The target is large ribosomal subunit protein uL24: MMKSKIKKKDTVLVISGRDKGKKAEILKVYPETGRALVSKINVCTKHVKPTQAEPGGRRDKEMPINLAKLMLVCPKCEVAIRPKIDRLATGEKVRVCRKCSEVIL

The starting design is an 81-residue minibinder: SMSEEEFVKLIIELAEEAERKGEKDPKDYIFNEAIKYSDDYAPVIKDDENIEKILKLYKKEGLEKAAEYFKKLVKEVREAQ

Every structure and outcome here comes from computation, and none has been measured in an experiment.

The binder's terminal residue, Q81, hydrogen-bonds through its backbone to target R35 and rests against target N66 and K69. How would Q81N change the interaction?

It is predicted to strengthen it, and this design becomes the baseline, the one that later swaps build on and are compared with. N81 trades the old contacts for a hydrogen bond to target K69. Asparagine keeps the neutral amide on a shorter side chain, which may place it better beside the lysine.

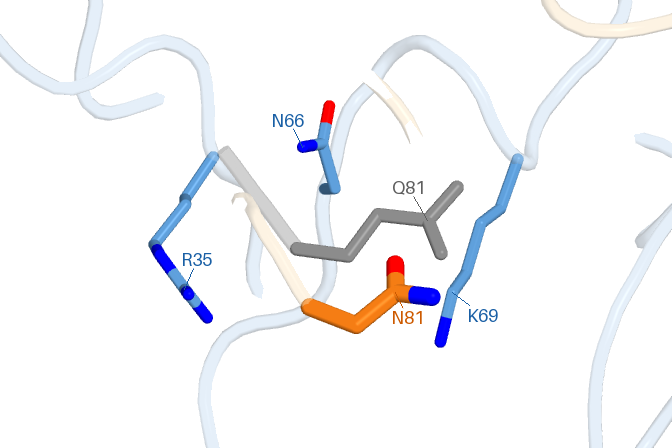
Q81N near target R35, N66 and K69, with the old side chain gray, the new one orange and target residues blue. Each close-up shows one of several predicted models, with close polar atoms joined by dashes; the text follows the consensus of the predictions, so the two can differ.

Binder D25, in a loop, forms a salt bridge with target R98, while binder E49, in helix 4, has no lasting contact with the target. Does D25P+E49Q give the target a stronger partner?

No, the prediction is a far weaker one, and the baseline stays. The binder can no longer be placed reliably on the target. Proline removes the charge that pairs with R98 and restricts the loop, a plausible cause, although the two swaps are not separated here.

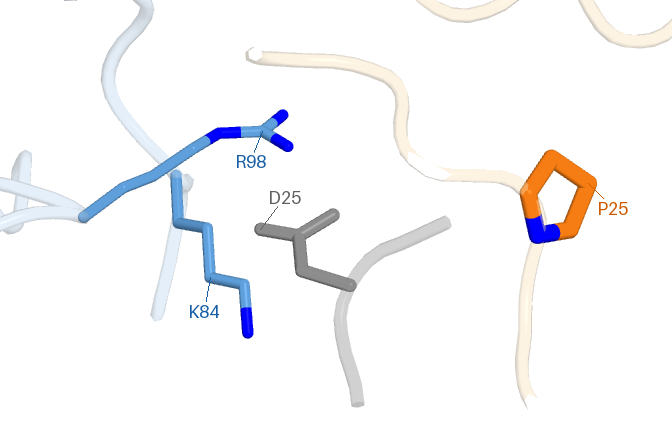
D25P laid onto the earlier design's pose, beside target K84 and R98.

In helix 5, binder V77 only grazes target N66 and A68. Does the V77R version bind better than the baseline?

No, modelled binding declines sharply, and valine is kept. No dependable arrangement of the complex emerges. A light contact need not mean spare room: arginine may be too long for this spot, and its positive charge may be unwelcome on a target rich in lysine and arginine.

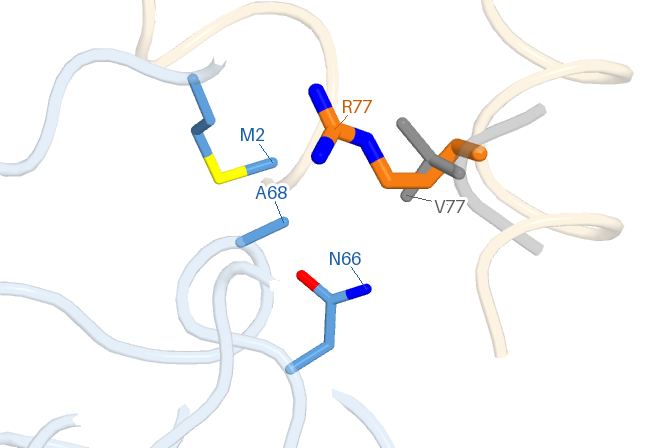
V77R with target M2, N66 and A68.

Binder D48, in helix 4, makes salt bridges with target R82 and R98. Does D48Q send binding up, down, or leave it flat?

Far down, by the prediction, so the swap is dropped. The binder's position becomes uncertain. Glutamine can form hydrogen bonds but is neutral and longer than aspartate, so it probably cannot replace a short acid held by these arginines.

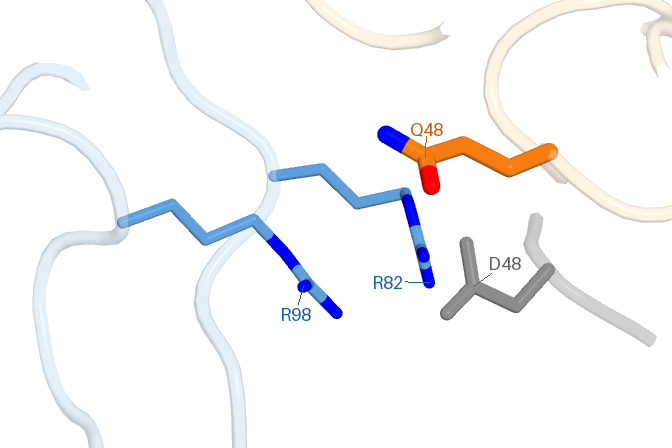
D48Q beside target R82 and R98.

The same D48, paired with target R82 and R98, now changes along with binder A80, a loop residue whose backbone hydrogen-bonds to target R35. What does D48L+A80S do to affinity?

It greatly lowers the expected affinity, and neither swap is kept. There is no trustworthy complex to inspect. Leucine offers the arginines neither charge nor side-chain hydrogen bonds, which could be enough to explain the loss, while the effect of A80S remains unknown.

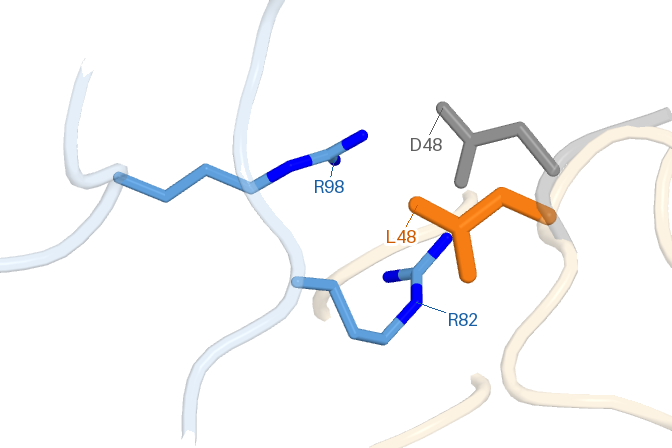
D48L overlaid on the earlier design's pose, with target R82 and R98.

Binder K46, in helix 3, lies against target I15, A68 and R82, hydrogen-bonds to the backbone of target L70, and uses its own backbone to bond with R82. Binder A80 still has its backbone bond to target R35. How would K46Q+A80H change the interaction?

It would strengthen it, according to the prediction, and both swaps enter the baseline. Q46 hydrogen-bonds to the backbone of target A68 and L70 and keeps the contacts with R82. H80 retains the R35 bond, adds one to the backbone of target T33 and leans on target N66. A neutral amide may suit exposed backbone near an arginine better than a positive lysine does, but this design alone cannot credit either swap.

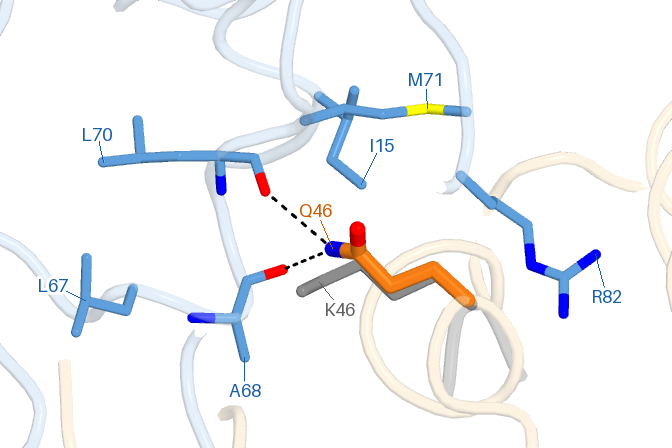
K46Q among target I15, L67, A68, L70, M71 and R82.

Also in helix 3, binder P43 sits against target I15 and A68. Does P43S make a stronger partner than the baseline?

Yes, a stronger one is predicted, and S43 is carried forward. Serine touches the same residues, and the differences appear elsewhere. Binder D28 gains a salt bridge with target R98, binder I35 meets target I15, and binder D39 hydrogen-bonds to target S16. Meanwhile, binder Q46 and H80 stop packing against target R82 and N66, respectively. Removing a rigid proline may let the helix settle differently against the target.

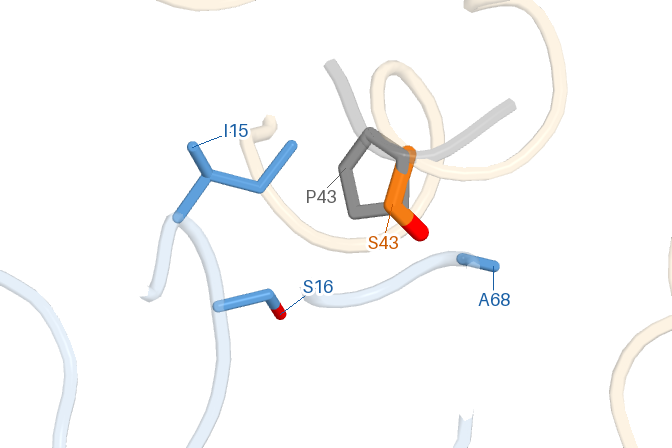
P43S with target I15, S16 and A68.

In this baseline, binder H80 rests on target T33. Does going back to alanine with H80A improve binding?

No, computed binding is about on a par, and H80 stays. Alanine only brushes T33, while binder Q46 picks up contact with target M71. The histidine ring seems to contribute little here, which hints that K46Q mattered more in the earlier pair.

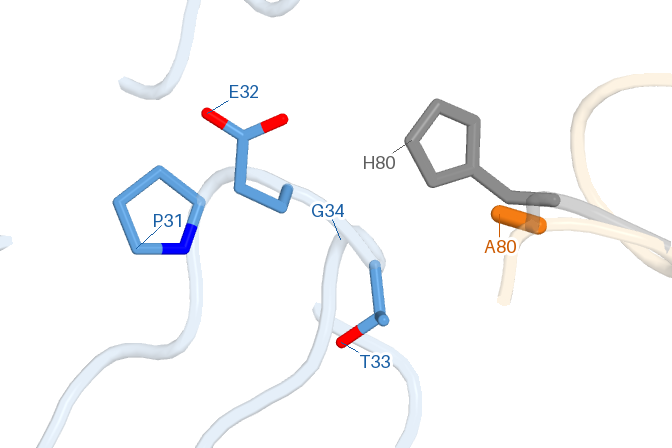
H80A near target P31, E32, T33 and G34.

Binder V77 now hydrogen-bonds through its backbone to target N66, and binder H80 still rests on target T33. Is binding up, down or flat with V77I+H80A?

Down in the model, so the baseline holds. I77 keeps the N66 bond and presses against target A68, while A80 skims target T33, R35 and N66. Binder Q46 shifts its packing from target I15 to M71 and R82. Since H80A alone makes little difference, V77I is the likelier cause. As with arginine, a side chain larger than valine may disturb the fit.

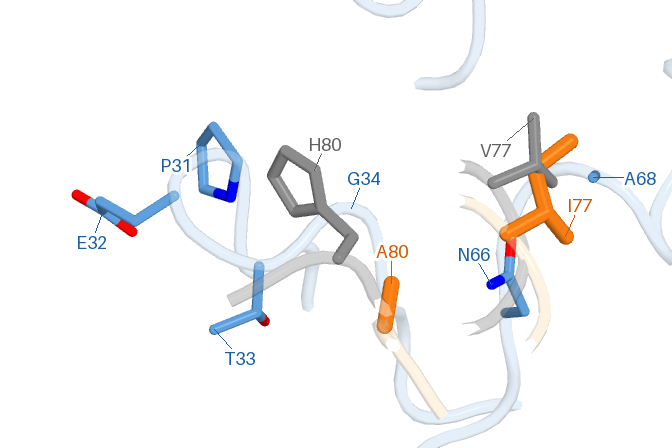
V77I+H80A with target P31, E32, T33, G34, N66 and A68.

Binder F31, in helix 2, lies against target M71 and R82. What does F31L do to affinity?

It lowers predicted affinity steeply, and phenylalanine remains. The variant has no well-defined placement on the target. Leucine is also hydrophobic, but it probably cannot match a broad aromatic ring in covering a methionine and the flat end of an arginine.

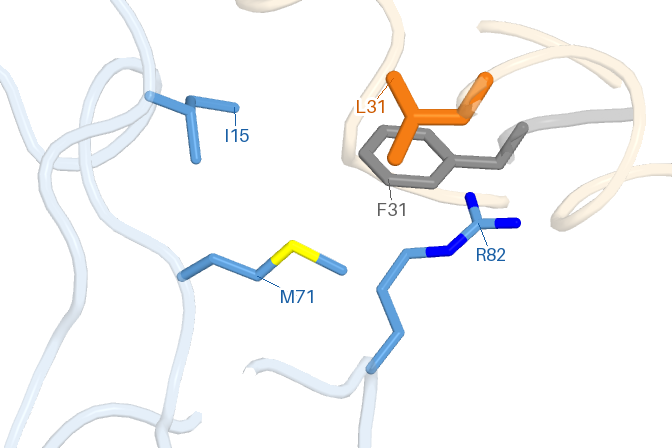
F31L beside target I15, M71 and R82.

Binder D25 pairs with target R98, and binder I45, in helix 3, makes only glancing contact with target R82. How would D25T+I45N change the interaction?

It is expected to weaken it greatly, and both swaps are discarded. How the two proteins meet becomes unclear. Threonine cannot make the salt bridge, and a polar asparagine in place of isoleucine may unsettle the binder's own packing. Either or both could be responsible.

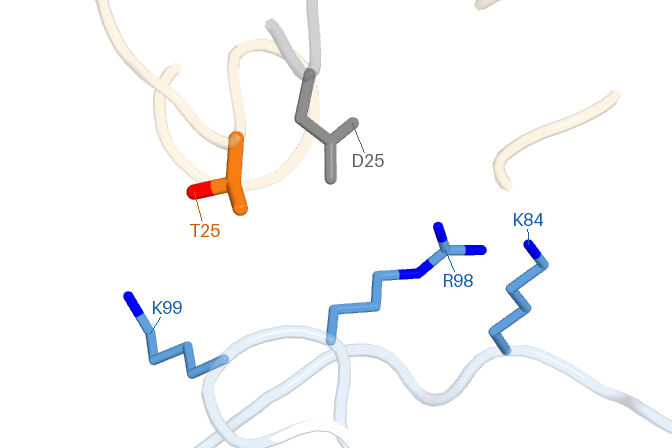
D25T with target K84, R98 and K99.

Binder Q46 touches target I15, hydrogen-bonds to the backbone of target A68 and L70, and bonds through its own backbone to target R82. Does Q46F give the target a stronger partner?

No, it is computed to be much weaker, and Q46 stays. No convincing complex forms in the model. A phenyl ring cannot supply the amide's hydrogen bonds, so it would likely crowd this site while leaving the target's backbone groups without partners.

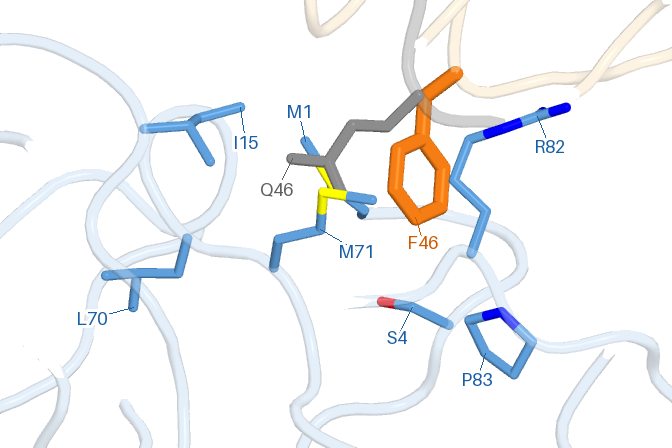
Q46F among target I15, L70, M71, R82 and P83.

Binder D40, in helix 3, just reaches target S16, and binder I51, in helix 4, just reaches target R82. Does the D40L+I51D version improve on the baseline's binding?

No, predicted binding falls a long way, and the baseline is unchanged. The binder finds no reliable position, and such faint original contacts do not explain why. One possibility is that a charge at position 51 disrupts the binder's hydrophobic packing, but D40L may also contribute.

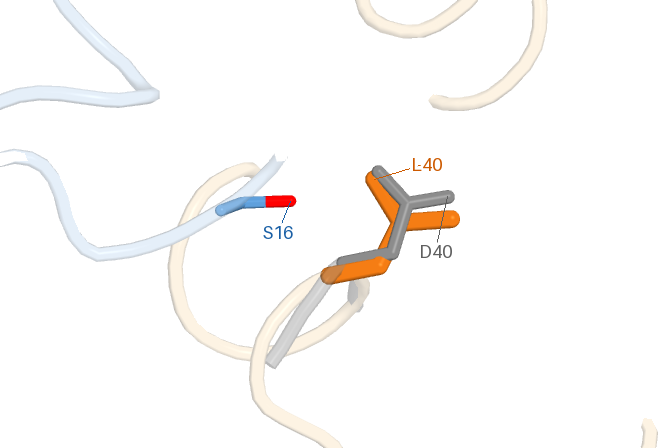
D40L next to target S16.

Binder D47, in a loop, forms a salt bridge with target K5. Up, down or flat: where does D47Q take binding?

Roughly flat, as modelled, so D47 is retained. Q47 hydrogen-bonds to K5 instead. Binder D28 loses its salt bridge with target R98, and binder Q46 packs against target M71 and R82 in place of I15. A neutral polar partner appears sufficient for K5, in contrast to the same swap next door at binder D48.

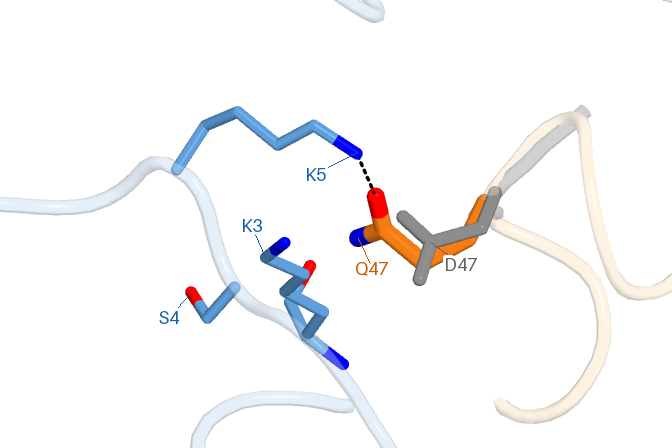
D47Q with target K3, S4 and K5.

Binder D48 still bridges target R82 and R98. What does reversing its charge with D48K do to affinity?

It cuts the computed affinity severely, and aspartate stays. The complex cannot be modelled with confidence. Lysine would be expected to repel the arginines, but because neutral glutamine and leucine also fare badly, losing the acid is probably the shared problem.

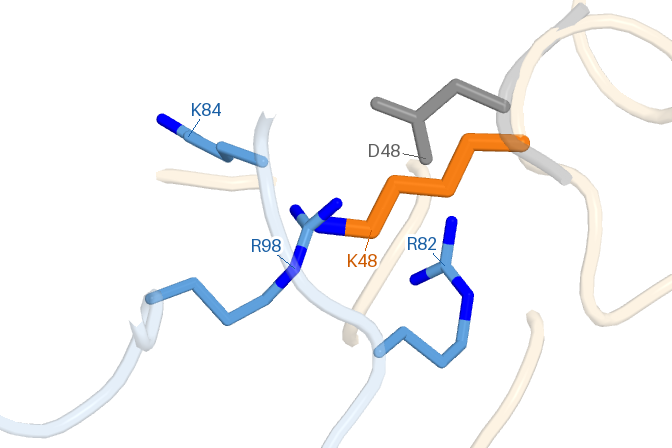
D48K placed onto the earlier design's pose, near target R82, K84 and R98.

Binder D40 lightly touches target S16, and binder N81 now only brushes target E32 and T33. How would D40N+N81D change the interaction?

It would weaken it greatly in the prediction, so neither swap is adopted. D81 packs against target K69, forms a salt bridge with it and makes a backbone hydrogen bond to target R35, while N40 has no consistent contact. Binder S43 gains a bond to the backbone of target A68, and binder Q46 packs against target R82. However, the binder loses the D28 salt bridge to target R98, the I35 contact with target I15 and the D39 hydrogen bond to target S16. These are the contacts that arrived with P43S, suggesting that they matter more than the new ones, though neither swap can be singled out.

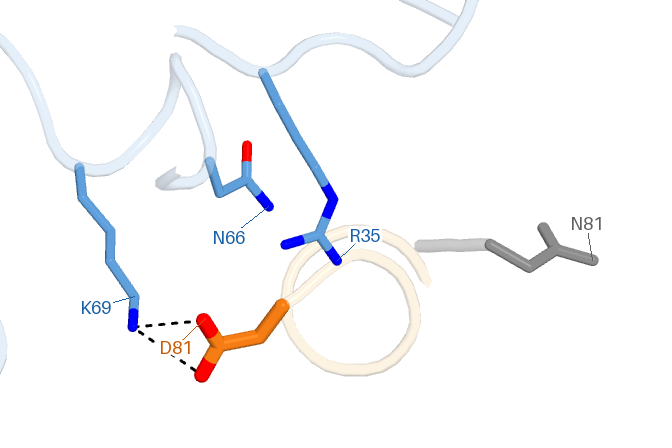
N81D with the old binder laid onto the new pose, beside target R35, N66 and K69.

Binder Q46 keeps its contact with target I15, its hydrogen bonds to the backbone of target A68 and L70, and its backbone bond to target R82. Does restoring lysine with Q46K make a stronger partner?

No, the modelled partner is weaker, and glutamine is kept. K46 bonds to the backbone of target L67, A68 and L70 and retains the R82 bond, but no longer rests on I15. This single swap shows that glutamine is favored in this setting, perhaps because it satisfies the backbone without bringing a positive charge near R82.

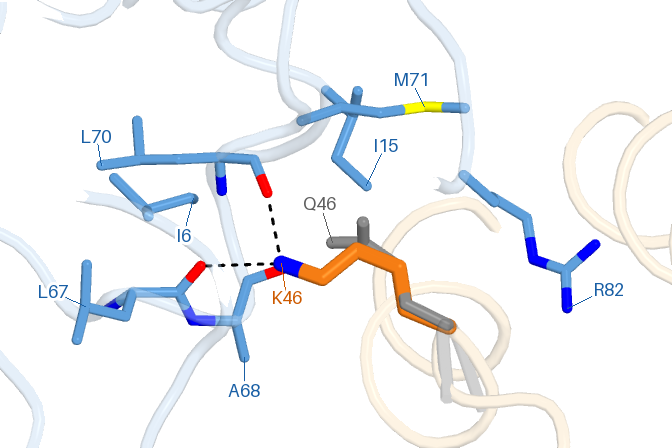
Q46K among target I15, L67, A68, L70, M71 and R82.

From its loop, binder D25 still makes its salt bridge with target R98. Does the D25Y version bind better than the baseline?

No, binding is predicted to decline drastically, and D25 remains. The binder has no dependable placement. Tyrosine is bulky and uncharged, and this lone swap supports the idea that losing the acid also hurts the designs with proline or threonine here.

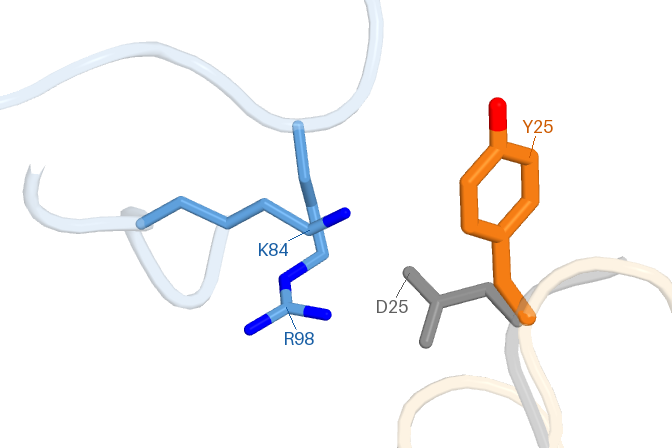
D25Y superimposed on the earlier design's pose, with target K84 and R98.

The best design overall carries P43S+K46Q+A80H+Q81N, has a confidently modelled interface and is predicted to bind far better than the start: SMSEEEFVKLIIELAEEAERKGEKDPKDYIFNEAIKYSDDYASVIQDDENIEKILKLYKKEGLEKAAEYFKKLVKEVREHN

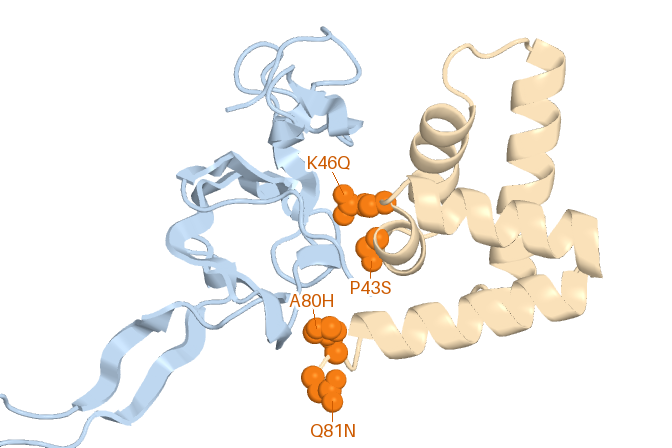
The whole final complex, with the target pale blue, the binder pale orange and side chains that differ from the start as orange spheres.

For this target, the predictions favor a binder that meets target R82 and R98 with acids. Binder D25 and D48 tolerate none of the replacements tried, and D28 joins the same network, although it is never swapped. Beside them, binder position 31 favors an aromatic ring against target M71 and R82. Position 46 favors a neutral amide that hydrogen-bonds to the backbone of target A68 and L70. At position 43, serine is preferred to proline, possibly because it helps binder I35 and D39 engage target I15 and S16. D39 also pairs with target K20.

Elsewhere on the binder, position 77 does best with the compact valine, and asparagine improves on glutamine at 81. Positions 47 and 80 look more forgiving, accepting glutamine and alanine, respectively. The predictions argue against removing or reversing the acids that face the arginines, shrinking F31, putting a ring or a positive charge at 46, and enlarging V77. They also warn against trading central contacts for a new salt bridge at the binder's tail.